The target is an LA2681-like HEPN domain-containing protein from Gammaproteobacteria.

Target sequence: MSINNLISYYQSFETDIENLSRYIEICEDNFQTYSVELTRLYLSICSEVDVALKYLCNLLGACDVNNINDYSRAIKKWCPELIDKKVSLKGCSVYFSPWAELHNADNTTWWREHNDVKHGRIQHYKNASLKNVLTAFCALYTINVFIVFKQSCKQDPMAKFDFASMLYQTKGYFRLAQMKDIPFAYSIGEHSLFI

Starting nanobody, numbered sequentially along the chain: QVQLVESGGGLVQPGRSLRLSCAASGYTVSDFLNAWYRQAPGKQRELVASINDNGKTGYADSVKGRFTISRDNGKNTVYLQMNSLKPEDTAVYYCNVKFTRYWGQGTQVTVSS

Predicted complex (target, then binder):
Amino acid sequence: MSINNLISYYQSFETDIENLSRYIEICEDNFQTYSVELTRLYLSICSEVDVALKYLCNLLGACDVNNINDYSRAIKKWCPELIDKKVSLKGCSVYFSPWAELHNADNTTWWREHNDVKHGRIQHYKNASLKNVLTAFCALYTINVFIVFKQSCKQDPMAKFDFASMLYQTKGYFRLAQMKDIPFAYSIGEHSLFI
Amino acid sequence: QVQLVESGGGLVQPGRSLRLSCAASGYTVSDFLNAWYRQAPGKQRELVASINDNGKTGYADSVKGRFTISRDNGKNTVYLQMNSLKPEDTAVYYCNVKFTRYWGQGTQVTVSS
């Protein structure tokens, strides 16, 4: 699977979130909102998280990875910088730390809850909340950032991690909630990839 | 357990050559981006050379044409061949697996007459 296919599919979710924002304000007051559309997004985004995370693990040299526990162990060993990345939505004060639970576990709450929705949609319908969908989306965004950077290192082994360069490469100004012209912001954690 | 062990440093006269080795265990060097950094006294650590999983190499401008990074997949080892050494190349040299915090202990290179 080419990196362009991964990026194109990721960008389709950006469009879906933008469309959702016309009907539901993207804010903390709505985080517990759930709907059929949020269920569809949650399952689709998490399905792509699996694909993208497996792709990233293979780029990191971890072969034979088949589930979230395998991916988590590979990330902790070879790409621990991903764990602490925060994603912010430009124009609001909300931050997502989609991978932070990996410090103490081989899984995340939002991943387990998506599995509950996947295998018990009616029983667990409310788990497909706006908060979980946005957390899963930010998780996928973070994986794509690292994939694109790793690929750039194949082209230039002296490449450095740079949010501004990443935004340019993805053409990735997202339009979440309030944002005709506001780019999707990416919060730098306490450490850069190159420290 | 990932380990990186540098060797091959020493005291040499200007114009001479050294070859540094970074013996790696716990991962396969050909699957990763491997790099050499150096740090002179009182200065920040700087990236010197890097080799990616495709075997493509890159160099800092200050060492282009003089230094060569390579690897031996059979020995799981990364090398830095340093030719035409200058006093300003004096530093502790470190190998590193990029995207990780795995570093070797460092090996001292001193270039003086």

All structures and binding effects described here were computed, and however plausible, none was measured.

The first design combined S50L+T57L+R101K, in the binder's CDR2 and CDR3. The starting nanobody had no reliable pose, so the old residues had no assignable contacts. Predicted affinity fell, and the swaps were dropped. The pose remained uncertain, leaving no structural explanation.

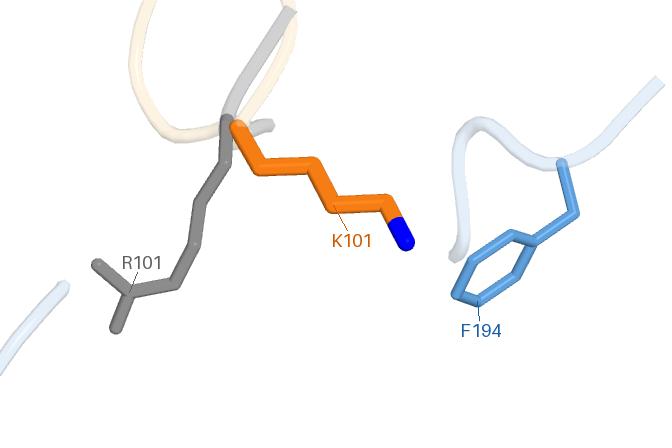
R101K near target F194, with the old binder laid onto the new pose; the old side chain is gray, the new one orange and target residues blue. Dashes in these pictures mark polar contacts in a single prediction; a bond that most other predictions lack is treated as absent in the text.

N54Q lengthened an amide side chain in CDR2, again without known partners. The predicted effect was neutral. There was still no trustworthy pose, and the starting sequence remained the working design.

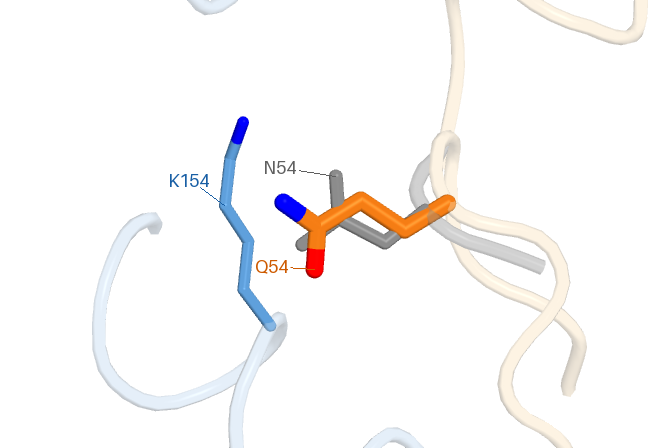
N54Q, shown with target K154.

G26L+F32H+T57V changed CDR1 and CDR2 together, at positions whose contacts were likewise unresolved. The modelled interaction got stronger, and this became the working design. A credible pose emerged: binder H32 packed against target W78 and hydrogen-bonded to the backbone of target L60, while binder L26 and V57 grazed target K77 and P157, respectively. Histidine offers both a flat ring and polar nitrogens, which may suit this spot, but the swaps share the credit.

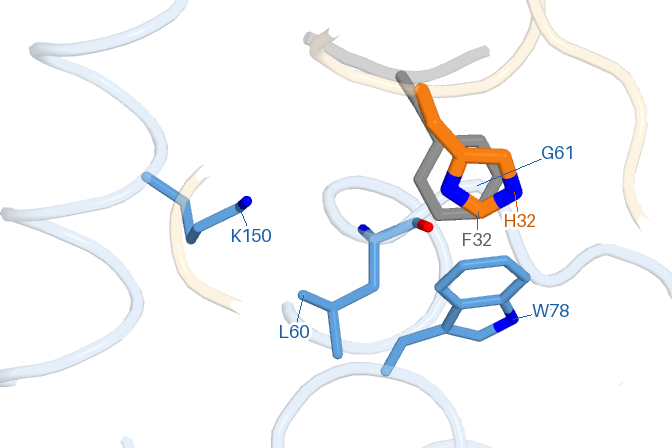
F32H, with target L60, G61, W78 and K150.

L26G restored the original glycine in CDR1, where leucine had only brushed target K77. Predicted affinity rose sharply, and the working design now carried just F32H+T57V. Glycine also made little contact, but the pose shifted: binder L33 gained packing on target P157, while binder Y102 lost a hydrogen bond to the target's K77 backbone. Glycine's backbone freedom may have let the loop settle better.

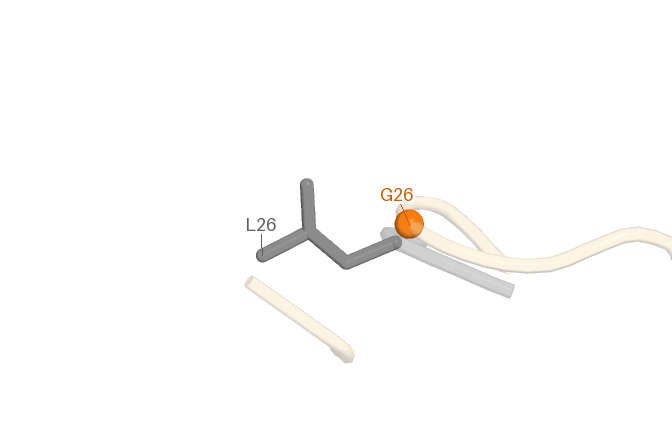
L26G, with no target residue close enough to be drawn.

H32F+V57T+R101N touched all three CDRs. Binder H32 had contacted target L60 and W78, V57 had skimmed target P157, and R101 had rested on target P80. The combination was predicted to impair binding severely and was set aside. F32 kept W78 but lacked the L60 hydrogen bond, T57 stayed marginal, and N101 hardly reached P80. Binder L33 and V97 also lost packing, although V2 gained some. Undoing the earlier swaps probably hurt, but their effect cannot be separated from shortening R101.

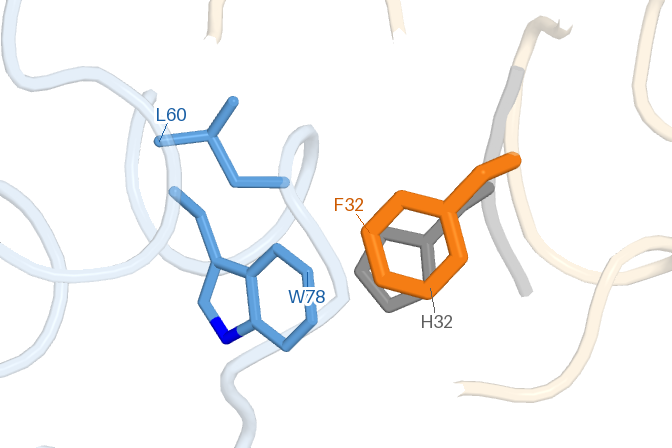
H32F, beside target L60 and W78.

V57D put a charge in CDR2, where valine lightly touched target P157. The predicted effect was negative, so valine stayed. Aspartate was similarly peripheral, and binder L33 lost its packing on that proline. A carboxylate may be poorly suited to the edge of this nonpolar contact.

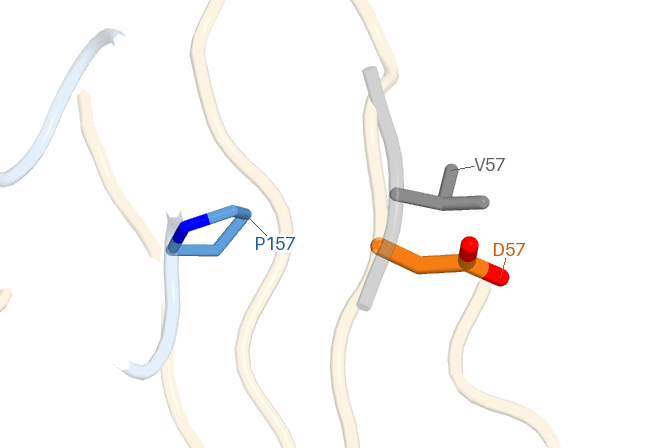
V57D, next to target P157.

K98L replaced a CDR3 lysine that hydrogen-bonded to the backbone of target P157. The modelled interaction got much weaker, and the swap was discarded. No dependable pose remained. Leucine's side chain cannot form hydrogen bonds, suggesting that this position needed a polar partner for the target.

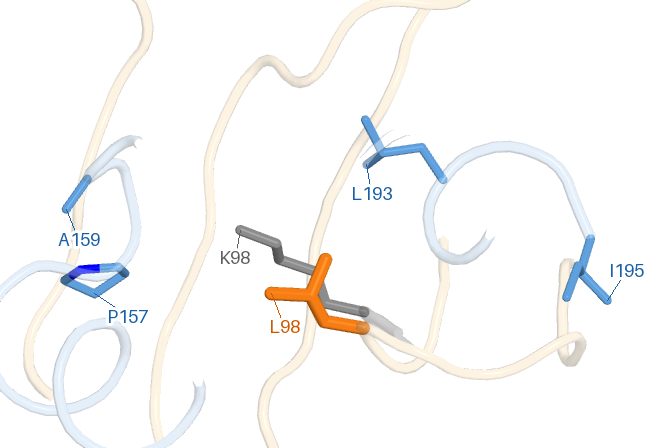
K98L, with target P157, A159, L193 and I195.

T100V exchanged a hydroxyl for a methyl group in a CDR3 residue that lay against target W78. It was predicted to weaken binding and was not kept. Valine still packed on W78, but neighboring contacts rearranged. Binder F99 traded target C153 for L60, binder L33 and Y102 lost packing, and binder R101 gained a salt bridge to target E81. Since the side chains are similar in size, threonine's hydroxyl may have helped position the loop.

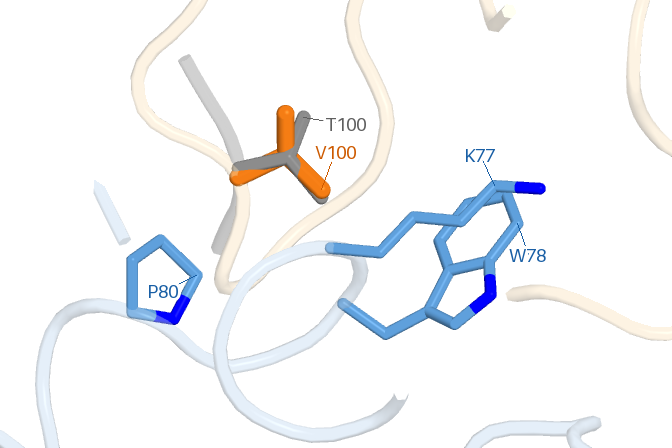
T100V, among target K77, W78 and P80.

In G26I+L33N+Y59R, the binder's CDR1 residues G26 and L33 had respectively grazed target K77 and packed on target C153 and P157, while Y59, in CDR2, just reached target M158. Predicted affinity fell steeply, and the working design stood. The pose became unreliable. Both restricting the glycine and making the leucine polar are plausible causes, though neither was isolated here.

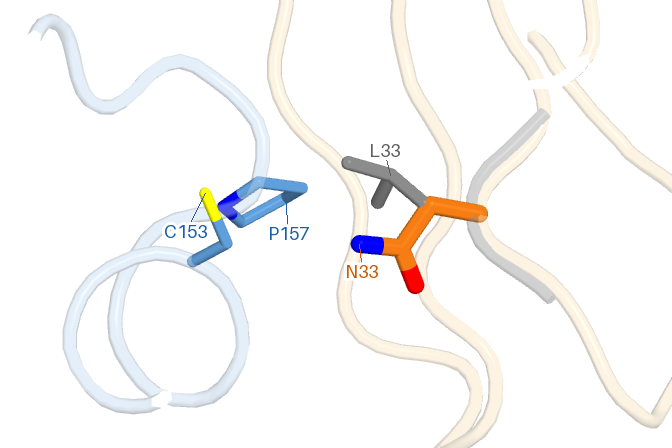
L33N near target C153 and P157, with the variant laid onto the earlier design's pose.

F99P altered a CDR3 phenylalanine nestled against target F149, K150, C153 and F194. The predicted effect was strongly negative, and phenylalanine was retained. Proline managed only a faint contact with K150. It probably left this largely hydrophobic patch unfilled while also constraining the loop's backbone.

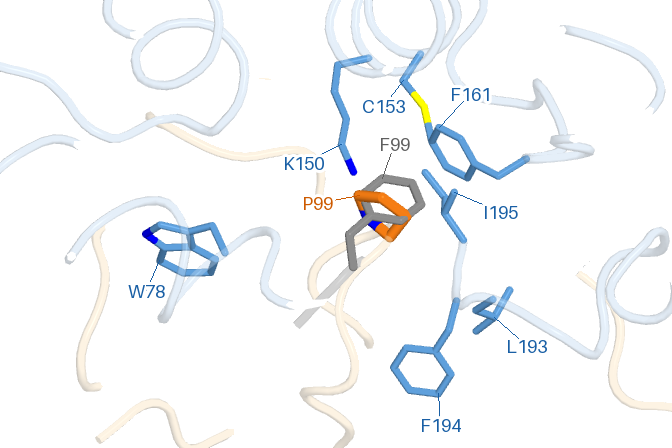
F99P, with target residues including W78, K150, C153 and F194.

F99L placed a branched aliphatic side chain where the same ring had met target F149, K150, C153 and F194. This swap was predicted to weaken binding greatly and was dropped. Leucine packed on target C153 and I188, and its backbone hydrogen-bonded to K150, but the contacts with both target phenylalanines vanished. Binder L33 lost target P157, despite gains at binder V2, G26 and H32. Hydrophobicity alone seemed insufficient, pointing to the ring's size and shape.

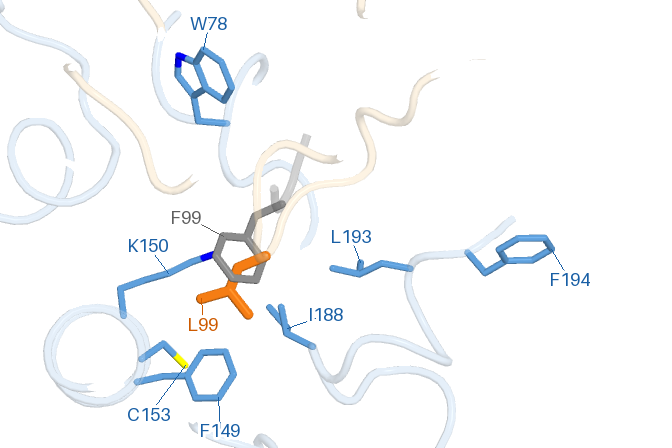
F99L, with target residues including F149, K150, C153, I188 and F194.

Y59R was then tried alone, at the CDR2 tyrosine that brushed target M158. Predicted affinity held about steady, and the working design was unchanged. Arginine made similarly slight contact, so the earlier loss with G26I+L33N+Y59R more likely came from its CDR1 swaps.

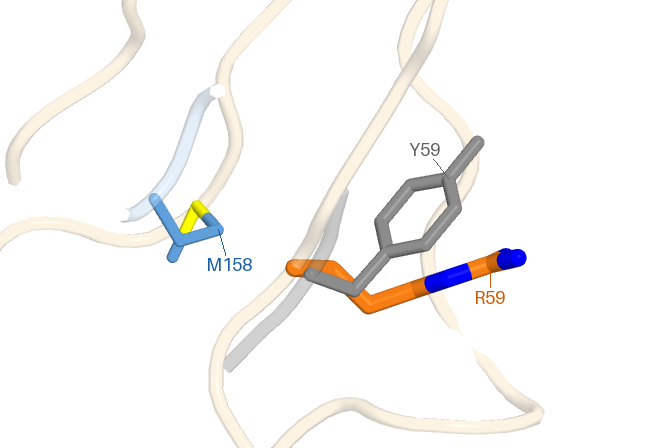
Y59R, beside target M158.

Y59F removed only the hydroxyl from that tyrosine at the edge of target M158. The modelled interaction stayed much the same, and the swap was not adopted. Phenylalanine also just skimmed the methionine, consistent with a position that contributed little.

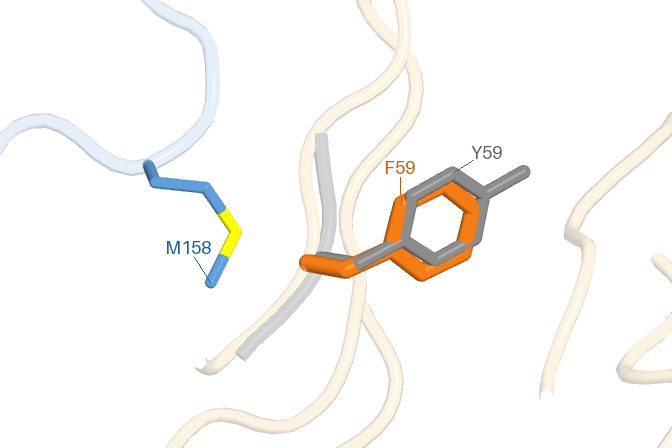
Y59F, beside target M158.

Y102I replaced a CDR3 tyrosine that leaned on target K77 and W78. The predicted effect was negligible, so tyrosine stayed. Isoleucine kept W78 and gave up K77, suggesting that nonpolar contact with the tryptophan was enough here.

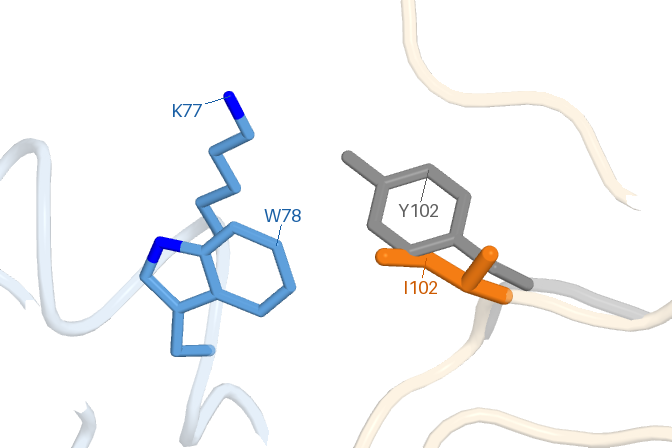
Y102I, with target K77 and W78.

T100Y put a large ring in CDR3, where threonine packed on target W78. It was predicted to impair binding markedly and was rejected. Tyrosine lost W78 and only grazed target K77. Binder F99 exchanged target C153 for F146, and binder L33 and Y102 lost packing, much as with valine. The ring was probably too bulky for the loop to keep its seat.

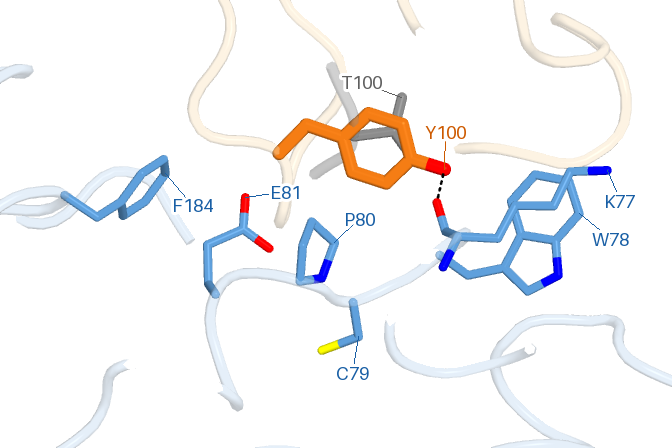
T100Y, with target residues including K77, W78, P80 and E81.

K98E reversed the charge of the CDR3 lysine that bonded to the target's P157 backbone. Predicted affinity rose, and this became the working design. Glutamate packed on target W78 and formed both a salt bridge and a backbone hydrogen bond with target K150. Binder G26 and Y102 gained hydrogen bonds to target K77, while binder F99 lost packing on K150 and Y102 on W78. An acid likely complemented K150 better than another lysine did, and leucine could have supplied neither residue's polar side-chain contact.

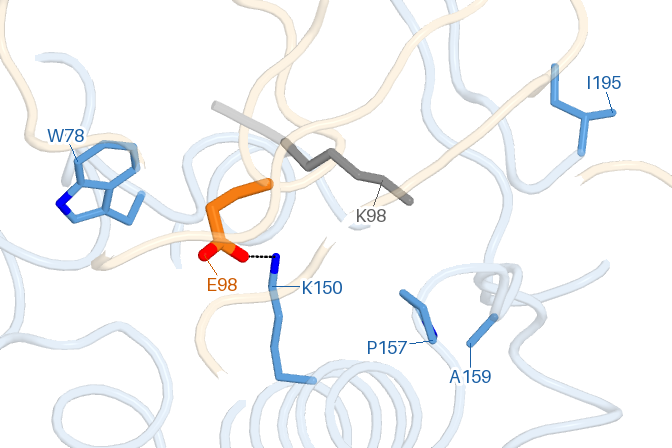
K98E, with target W78, K150, P157, A159 and I195.

The best design overall carried F32H+T57V+K98E. Its predicted affinity was far above that of the start, although the modelled interface was only moderately confident.

Final sequence: QVQLVESGGGLVQPGRSLRLSCAASGYTVSDHLNAWYRQAPGKQRELVASINDNGKVGYADSVKGRFTISRDNGKNTVYLQMNSLKPEDTAVYYCNVEFTRYWGQGTQVTVSS

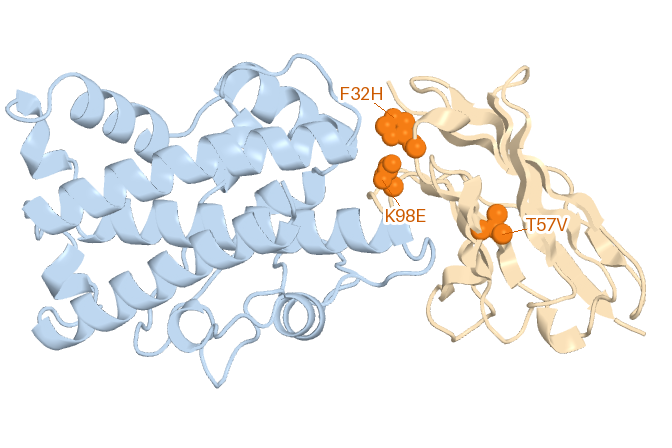
The whole final complex, with the target pale blue, the binder pale orange and side chains that differ from the start as orange spheres.

The predictions favor a binder that surrounds target W78, here with Y27, H32, V97, E98 and T100, and covers the target's P157 and M158, here with L33, S50, N52, K56 and framework L47. Charge pairing completes the modelled interface: binder E98 meets target K150, D53 meets target K154, and R101 meets target D84.

The clearest preferences lie in the binder's CDR3: glutamate at 98, an aromatic ring at 99 against target F149 and C153, and a small, polar threonine at 100. Glycine is favored at binder position 26. Histidine at 32, valine at 57 and leucine at 33 are worth keeping, though their support comes from combined swaps, while positions 59 and 102 tolerated the changes tried. The predictions argue against bulk at 26 or 100, aspartate at 57, leucine at 98 and any loss of the aromatic ring at 99.